# Editing a minibinder against a HEPN domain

The target was a Cthe-2314-like HEPN domain-containing protein from Pseudomonadota, and the starting design was a helical minibinder of 73 residues.

Target sequence: MEQPSAYHELGRFIVEFQLAEAALTDLLILMAKADDEAIRILINELSYSQRVKATDVMFARFVDLRRQLDPVEKDGFHCLMVEFGKLGERRNEIVHSKYTSWSNDEGSSGLLRENSRLRASKGTREEREEKLLPHVLTDDFRHLSTALNQLEGFRQKIIEWMNP

Starting design: DREALDRFADAASSGGLARQFRRAWRRVRNSGASPESLRAARSFMRVFIEFIDFSPDERRALLRLVEELERER

Here is the predicted structure of the unmutated complex.
């Protein structure tokens, strides 16, 4: 099976990252119990990181207001929000970088990512650069997919808890 | 450069964030939301003000905005 190019995997990660913003927004709307459009207008003023924090806080309040719910759910949800935070940092690294093509004598190819905010005088070459082979970006996509699947699990729980 | 830092701080002032949310709230009112939905949306906004890590100046500006919105009829 041919391995997808680093360009393909990069594009897939960036395009699919929009699903994380959408999923967080949908969960906030669900928990707010107000007109969807009104809440969406307010959420649009939040950065991705602010949406992650807002979702974490809103879920904790949701659980706290319902005595029948196990407080451990807040721990699991918070851990998931930490993962969404890491994904946001990864996306920021990717979009604030300079890219050049890279290949070696063995037929491997990918992208060389250089952090556009770092100066050569401030870091080592390893701190400035990352070789993005296709599997590195595939792993990023798997991290995103896993987090999204886990968030969908919590969304279904919330729906069930709201409609016992 | 100190002047550049000062200009950045001014651009990030608490007034700018409050203006953004005031614009957004005007759009919420114009969305046709019911009075109950407007009350829920204000409660939602208050959660952000109380629990998101805003600066003290930002928090004061946003709380003033919410209080103004609660007095609207």
């Amino acid at each position: 099976m041919e391995q997808p190019s680093a360009y393909h995997e990069l594009g897939r990660f960036i395009v699919e990252f929009q699903l994380a913003e959408a999923a967080l927004t949908d969960l906030l709307i669900l928990m707010a119990k107000a007109d969807d459009e009104a809440i969406r207008i307010l959420i649009n003023e939040l950065s991705y990181s602010q949406r992650v924090k807002a979702t974490d806080v809103m879920f904790a309040r949701f659980v706290d207001l319902r005595r029948q719910l196990d407080p451990v759910e807040k721990d699991g949800f918070h851990c998931l929000m930490v993962e969404f935070g890491k994904l946001g940092e990864r996306r920021n690294e990717i979009v604030h970088s300079k890219y050049t093509s890279w290949s070696n004598d063995e037929g491997s190819s990918g992208l060389l990512r250089e952090n556009s905010r770092l100066r050569a005088s401030k870091g080592t070459r390893e701190e400035r650069e990352e070789k993005l082979l296709p599997h590195v970006l595939t792993d990023d996509f798997r991290h995103l997919s896993t987090a999204l699947n886990q968030l969908e699990g919590f969304r279904q729980k919330i729906i069930e808890w709201m409609n016992p | 450069d100190r002047e550049a830092l000062d200009r950045f701080a001014d651009a990030a002032s608490s007034g700018g964030l409050a203006r953004q949310f005031r614009r957004a709230w005007r759009r919420v009112r114009n969305s046709g939301a019911s009075p109950e939905s407007l009350r829920a949306a204000r409660s939602f906004m208050r959660v952000f003000i109380e629990f998101i890590d805003f600066s003290p100046d930002e928090r004061r500006a946003l709380l003033r905005l919410v209080e103004e919105l609660e007095r609207e009829r």

The binder sat against the target on its first two helices. From helix 2, Phe44, Val47, Phe48 and Phe51 covered a hydrophobic patch that included the target's Ile39, Leu42, Leu46, Val57 and Met58. Helix 1 ran alongside, over the target's Ala38, Ile41 and Glu45.

Plausible as they may be, the structures and binding effects described here are predictions, with no measurements behind them. In each step, a script chose edits to the running best, and the variant was compared with that design.

## 1. Arg27, Ala41 and Asp53

The edits were arginine 27 to methionine, alanine 41 to proline and aspartate 53 to tyrosine. On the target, the arginine had rested on Ile41, the alanine had grazed Ile39 and Leu42, and the aspartate had brushed Lys53. The variant was predicted to bind worse and had no reliable pose. Proline lacks a backbone NH and may have disrupted helix 2.

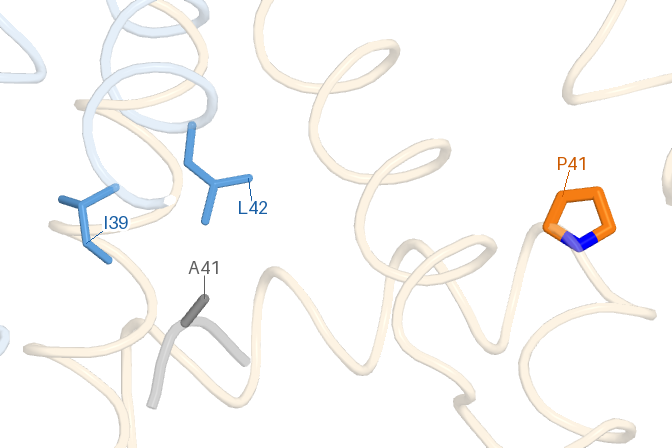
Alanine 41 to proline, laid onto the earlier pose near target Ile39 and Leu42, with the old side chain gray, the new one orange and target residues blue. Each close-up shows one of several predicted models, with close polar atoms joined by dashes; the text counts only contacts that most of the models share.

## 2. Met45, Val47 and Ile52

This step changed methionine 45 to histidine, valine 47 to phenylalanine and isoleucine 52 to alanine. The methionine had no steady partner, the valine lay against target Val57, Met58 and Arg61, and the isoleucine against target Lys53 and Ala54. Predicted to bind better, this became the running best.

Binder His45 grazed target Leu42, Phe47 covered target Val57 and Met58, and Ala52 met target Gln50. On helix 1, Gln20 gained a hydrogen bond to target Glu45, and Trp25 settled onto target Leu42. The phenyl ring may have covered the hydrophobic surface more fully than valine, though the edits were not separated.

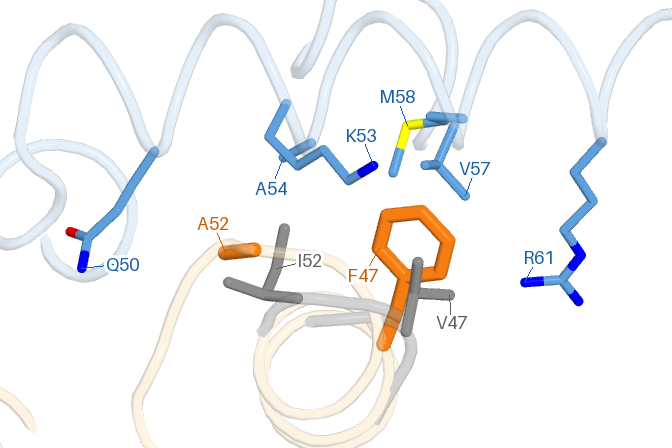
Valine 47 to phenylalanine and isoleucine 52 to alanine, with target Gln50, Val57 and Met58.

## 3. Phe21, Phe44 and Phe51

Next came phenylalanine 21 to isoleucine, phenylalanine 44 to leucine and phenylalanine 51 to tyrosine. The first ring had touched target Glu45 and the last target Val57, while binder Phe44 nestled among target Ile39, Leu42, Ile43 and Met58. Predicted binding was worse, and the placement uncertain. Leucine may have underfilled that central site.

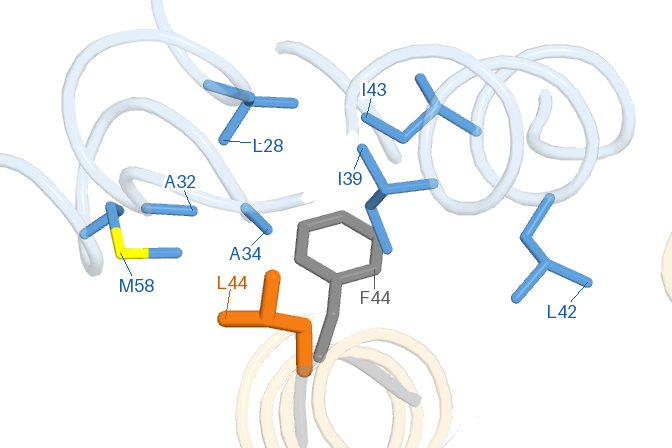
Phenylalanine 44 to leucine among target Ile39, Leu42, Ile43 and Met58.

## 4. Gln20, Arg27 and Asp53

Glutamine 20 to asparagine, arginine 27 to glutamate and aspartate 53 to phenylalanine came together. On the target, the glutamine had hydrogen-bonded to Glu45, the arginine had leaned on Ile41, and the aspartate had skimmed Gln50 and Lys53. The design was predicted to bind far worse. No dependable pose emerged, but a new negative charge near target Glu45 could have been repelled.

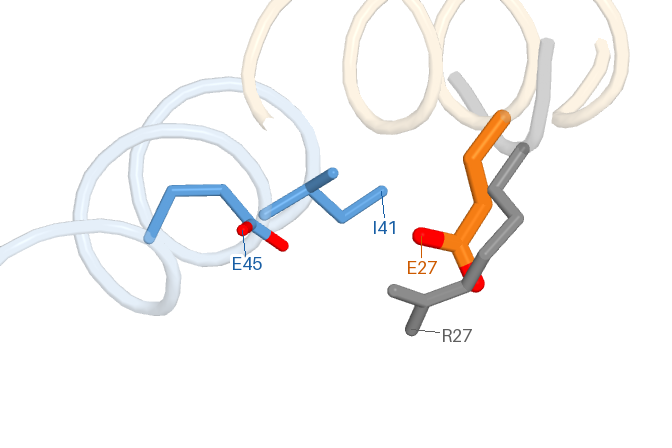
Arginine 27 to glutamate beside target Ile41 and Glu45.

## 5. Ser37, Phe47 and Asp53

Here the edits were serine 37 to alanine, phenylalanine 47 to leucine and aspartate 53 to arginine. The ring had covered target Val57 and Met58; the serine only grazed target Ala38, and the aspartate target Gln50 and Lys53. Far worse binding was predicted, with no clear pose. Losing the ring, the only firm contact among them, was a plausible cause.

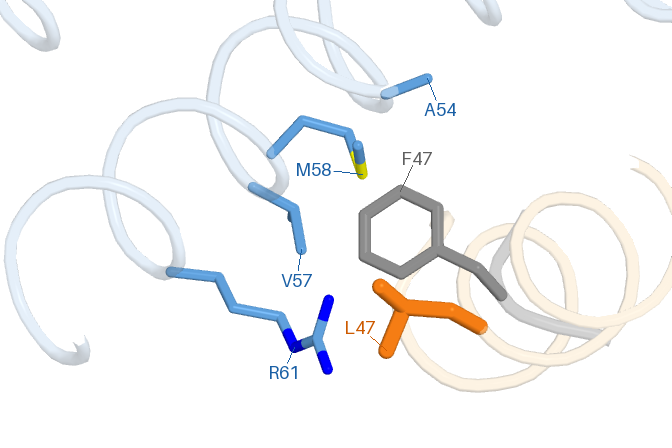
Phenylalanine 47 to leucine near target Val57 and Met58.

## 6. Gln20, Phe47 and Ala52

The step combined glutamine 20 to threonine, phenylalanine 47 to tryptophan and alanine 52 to arginine. Their target partners had been Glu45, the Val57 and Met58 pair, and Gln50, respectively. The variant was predicted to bind worse and could not be placed reliably. Threonine may have been too short for the hydrogen bond, or tryptophan too bulky for its site.

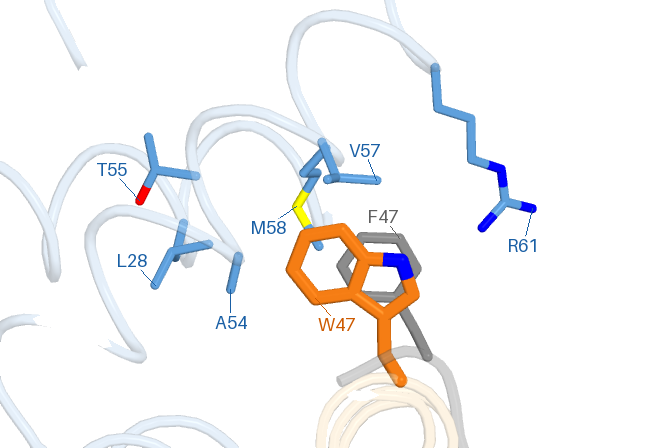
Phenylalanine 47 to tryptophan, laid onto the earlier pose near target Val57, Met58 and Arg61.

## 7. Phe21, Ser37 and Phe47

Phenylalanine 21 to valine, serine 37 to lysine and phenylalanine 47 to isoleucine followed. The rings had rested on target Glu45 and on target Val57 and Met58, with the serine just reaching target Ala38. Predicted binding was far worse, and the pose unresolved. Two smaller, beta-branched residues probably offered less surface for packing.

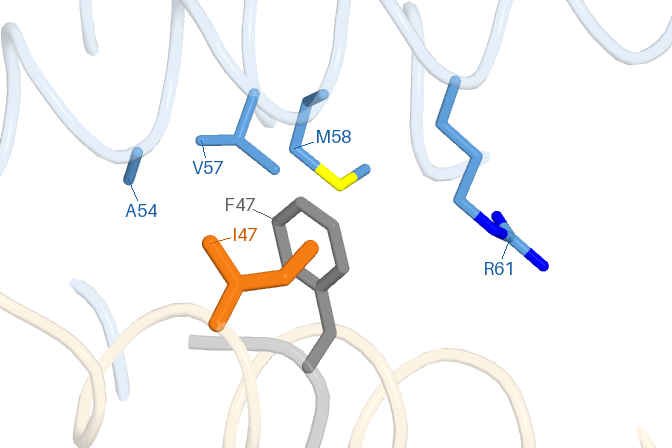
Phenylalanine 47 to isoleucine near target Val57 and Met58.

## 8. Phe21, Arg27 and Ala40

This variant carried phenylalanine 21 to arginine, arginine 27 to lysine and alanine 40 to proline. The first two had met target Glu45 and Ile41, and the alanine had brushed target Ala34 and Ile39. It was predicted to bind far worse. Its contacts were uncertain, but proline within helix 2 and the lost ring were both suspects.

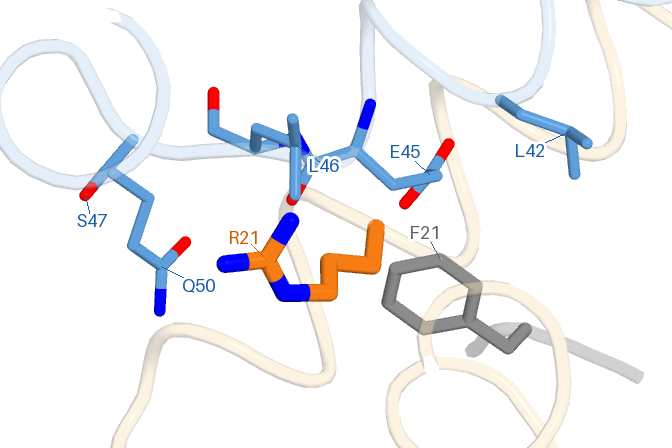
Phenylalanine 21 to arginine, laid onto the earlier pose near target Leu42, Glu45 and Leu46.

## 9. Ala40

The sole edit was alanine 40 to glutamine, at a residue that lightly touched target Ala34 and Ile39. Predicted binding was about the same, so the running best stayed. Glutamine also reached target Lys33 and Asp36, but all its contacts were glancing, and binder Phe44 lost its packing against target Leu42. Small gains and losses may have cancelled.

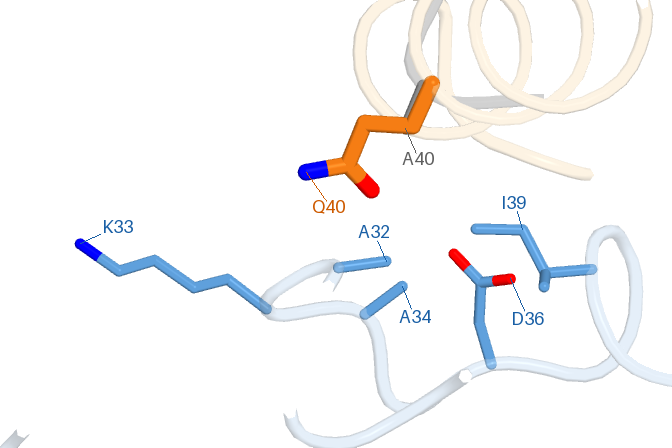
Alanine 40 to glutamine near target Lys33, Ala34, Asp36 and Ile39.

## 10. Ala24, Phe44 and Phe47

The edits were alanine 24 to tyrosine, phenylalanine 44 to glutamate and phenylalanine 47 to arginine. The alanine had adjoined target Glu45, and the rings had covered the hydrophobic patch around target Met58. The prediction was for far worse binding, without a trustworthy pose. Burying charges against nonpolar side chains is costly and probably contributed.

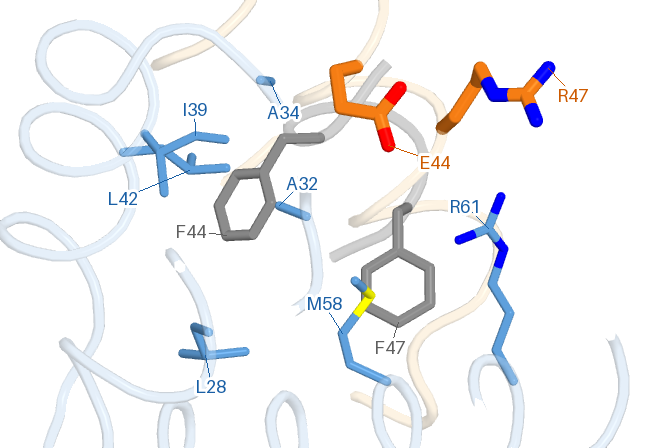
Phenylalanine 44 to glutamate and phenylalanine 47 to arginine, with target Ile39, Leu42, Met58 and Arg61.

## 11. Ala11, Gln20 and Phe47

Alanine 11 to serine accompanied glutamine 20 to arginine and phenylalanine 47 to isoleucine. The alanine had no lasting contact, the glutamine bonded to target Glu45, and the ring lay on target Val57 and Met58. This design was predicted to bind worse. With no settled pose to inspect, the missing ring was only a possible explanation.

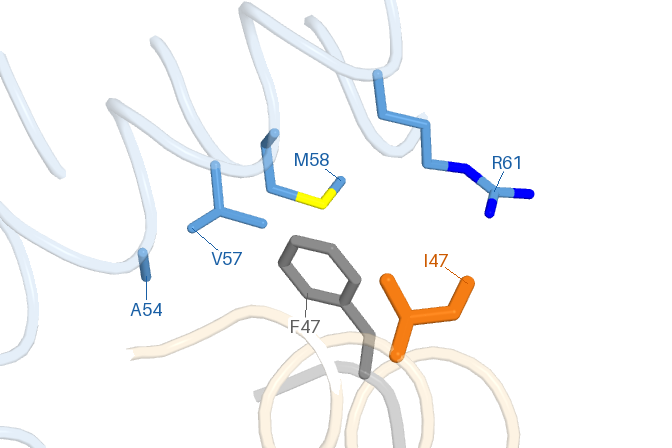
Phenylalanine 47 to isoleucine facing target Ala54, Val57, Met58 and Arg61.

## 12. Ala24, Ala41 and Phe48

This step changed alanine 24 to leucine, alanine 41 to phenylalanine and phenylalanine 48 to tyrosine. On the target, the first had touched Glu45, the second had skimmed Ala38, Ile39 and Leu42, and the third had pressed against Leu46. Binding was predicted to be far worse, and the placement was unclear. The larger side chains may have crowded the interface.

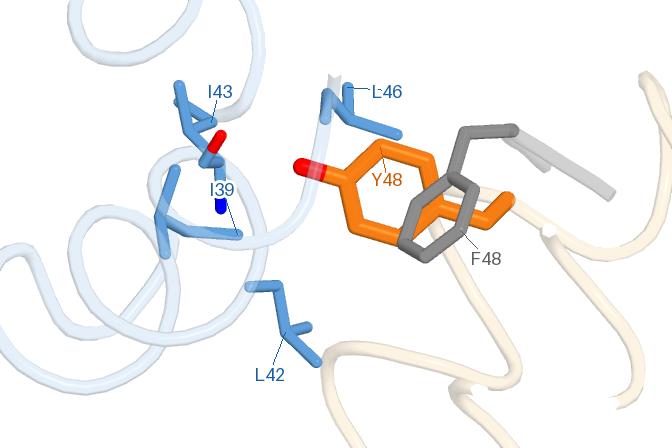
Phenylalanine 48 to tyrosine near target Leu42 and Leu46.

## 13. Phe21, Ala40 and Phe54

Next were phenylalanine 21 to valine, alanine 40 to valine and phenylalanine 54 to lysine. The rings had met target Glu45 and Gln50, and the alanine had grazed target Ala34 and Ile39. The variant was predicted to bind far worse and found no convincing pose, perhaps because two aromatic contacts went at once.

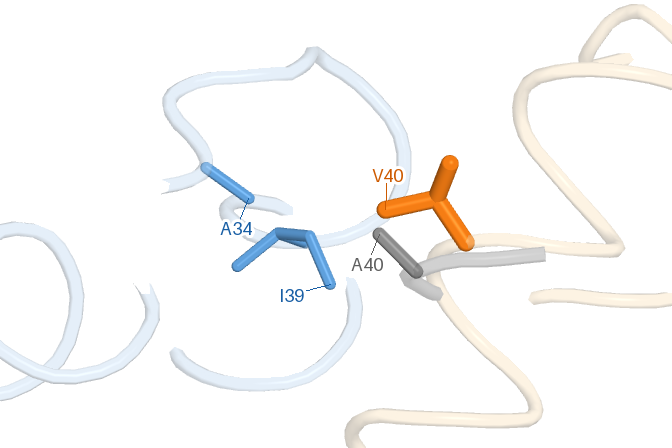
Alanine 40 to valine beside target Ala34 and Ile39.

## 14. Val28

Valine 28 to isoleucine altered a helix 1 residue resting on target Ala38 and Ile41. The design was predicted to bind better and became the running best. Isoleucine kept both contacts and added target Leu42, so its extra carbon probably filled a small hydrophobic gap.

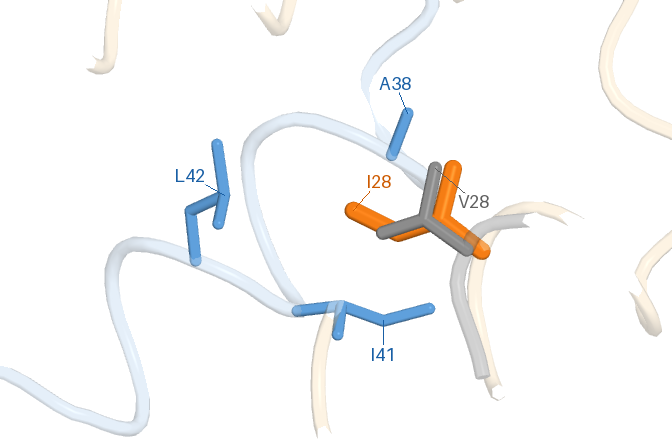
Valine 28 to isoleucine against target Ala38, Ile41 and Leu42.

## 15. Gln20, Ala40 and Phe48

The edits were glutamine 20 to arginine, alanine 40 to glutamine and phenylalanine 48 to leucine. On the target, the old glutamine had hydrogen-bonded to Glu45, the alanine had brushed Ala34 and Ile39, and the ring had covered Leu42 and Leu46. Predicted binding was far better, and all three edits were carried forward.

Binder Arg20 formed a salt bridge with target Glu45, Gln40 lay against target Ala34 and hydrogen-bonded to the backbone of target Asp35, and Leu48 retained target Leu46. Binder Phe47 gained target Arg61, while binder Ala24 eased off target Glu45. The charge pairing and backbone bond likely helped, but Arg20 in step 11 and Gln40 in step 9 had brought no overall gain, so context seemed to matter.

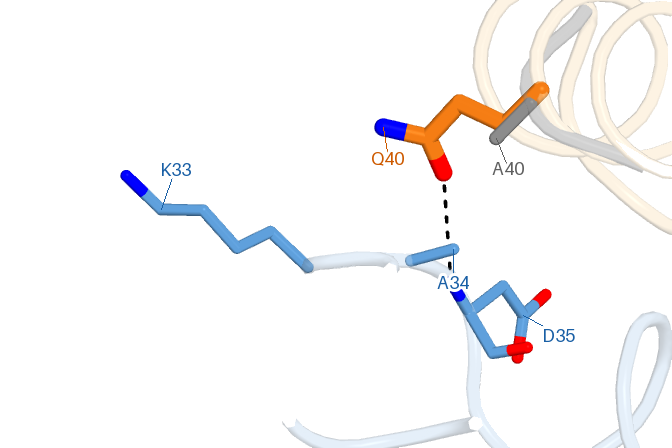
Alanine 40 to glutamine beside target Lys33, Ala34 and Asp35.

## 16. Phe54

Phenylalanine 54 to arginine replaced a loop residue lying against target Leu46 and Gln50. Predicted binding was essentially unchanged, and the edit was not kept. The pose shifted, with binder Arg54 taking over the salt bridge to target Glu45 from binder Arg20. Helix 1 also traded contacts, suggesting an alternative fit of similar quality.

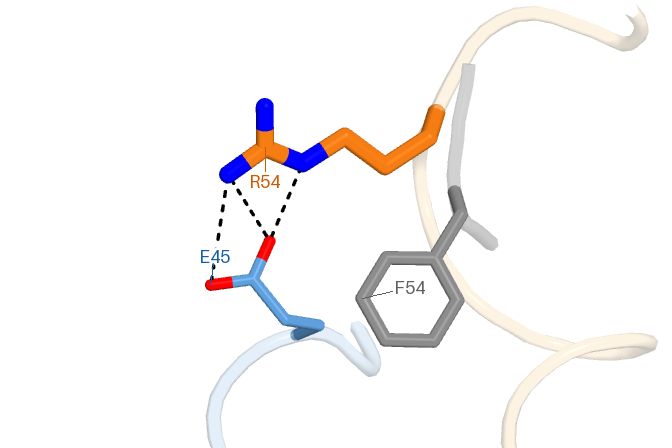
Phenylalanine 54 to arginine near target Glu45, with the old binder laid onto the new pose.

## 17. Phe47

Phenylalanine 47 to isoleucine now came alone, where the ring spanned target Ala54, Val57, Met58 and Arg61. The variant was predicted to bind worse. Isoleucine held only target Met58 and Arg61, the clearest sign that this site favored the ring's reach over a smaller hydrophobic group.

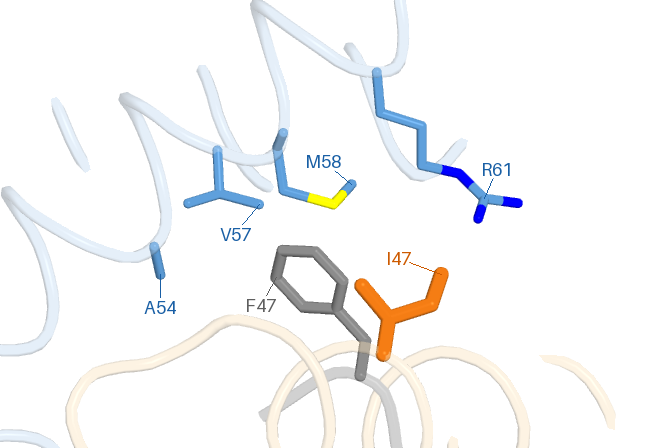
Phenylalanine 47 to isoleucine amid target Ala54, Val57, Met58 and Arg61.

## 18. Arg20, Ala24 and Phe47

This step joined arginine 20 to tyrosine, alanine 24 to arginine and phenylalanine 47 to valine. On the target, the old arginine had paired with Glu45, the alanine had grazed Ile41, Leu42 and Glu45, and the ring had covered the site around Val57. Far worse binding was predicted, with the pose in doubt. Giving up both the original salt bridge and the ring could explain it.

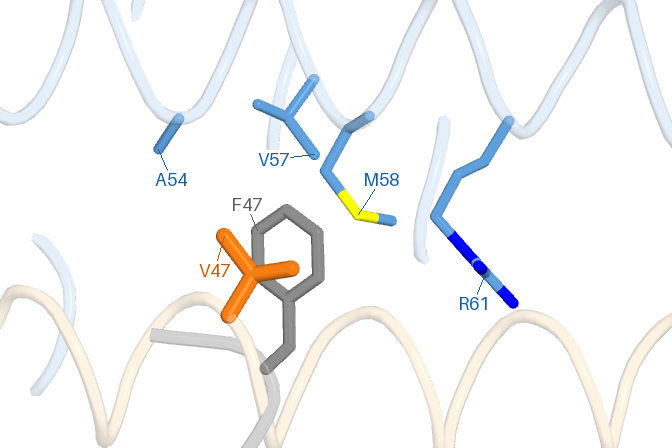
Phenylalanine 47 to valine near target Ala54, Val57, Met58 and Arg61.

## 19. Ser37, Phe51 and Ala61

The edits were serine 37 to valine, phenylalanine 51 to histidine and alanine 61 to glycine. The serine had hydrogen-bonded to target Asp35, the ring had touched target Val57, and the alanine, in helix 3, had no steady contact. The design was predicted to bind better and became the running best.

Binder Val37 stayed against target Asp35 without the hydrogen bond, His51 kept target Val57, and Gly61 remained off the interface. Binder Phe21 gained target Leu46, but the contacts did not clearly explain the improvement.

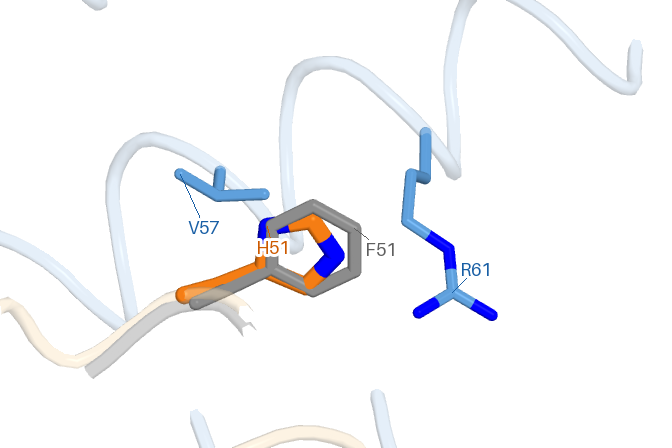
Phenylalanine 51 to histidine near target Val57 and Arg61.

## The final design

The overall best came from step 19. It carried the edits of steps 2, 14, 15 and 19, had a confidently modelled interface, and was predicted to bind far better than the start.

Final design: DREALDRFADAASSGGLARRFRRAWRRIRNSGASPEVLRQARSFHRFLIEHADFSPDERRGLLRLVEELERER

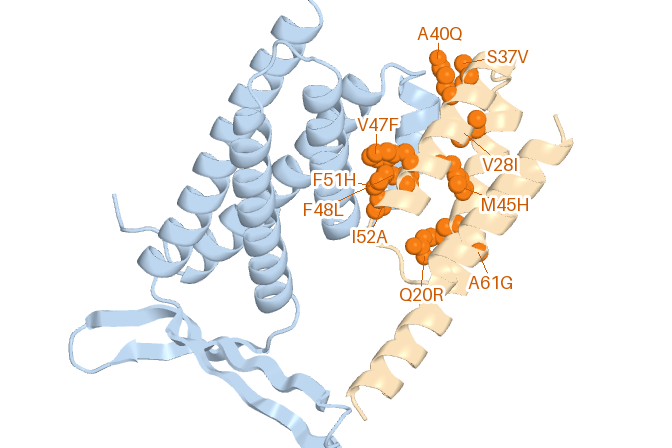
The final complex, with the target pale blue, the binder pale orange and side chains that differ from the start as orange spheres.

## What this target wants

The predictions favored a hydrophobic center with polar contacts at its edges. Binder Phe44 sat among target Ile39, Leu42, Ile43 and Met58, and binder Phe47 spanned target Ala54, Val57, Met58 and Arg61. Single edits supported phenylalanine over isoleucine at position 47 and isoleucine over valine at 28. Binder Phe21, Trp25 and Leu48 completed the cover over target Leu42 and Leu46.

At the edges, the favored design paired target Glu45 with arginines at binder positions 20 and 23, and reached the backbone of target Asp35 with glutamine at 40.

The predictions disfavored every replacement of binder Phe47 that was tried. On weaker evidence from combined edits, they also argued against replacing binder Phe21 or Phe44, putting proline in helix 2, adding bulk at positions 24 and 41, placing an acid near target Glu45, and burying charge in the hydrophobic patch.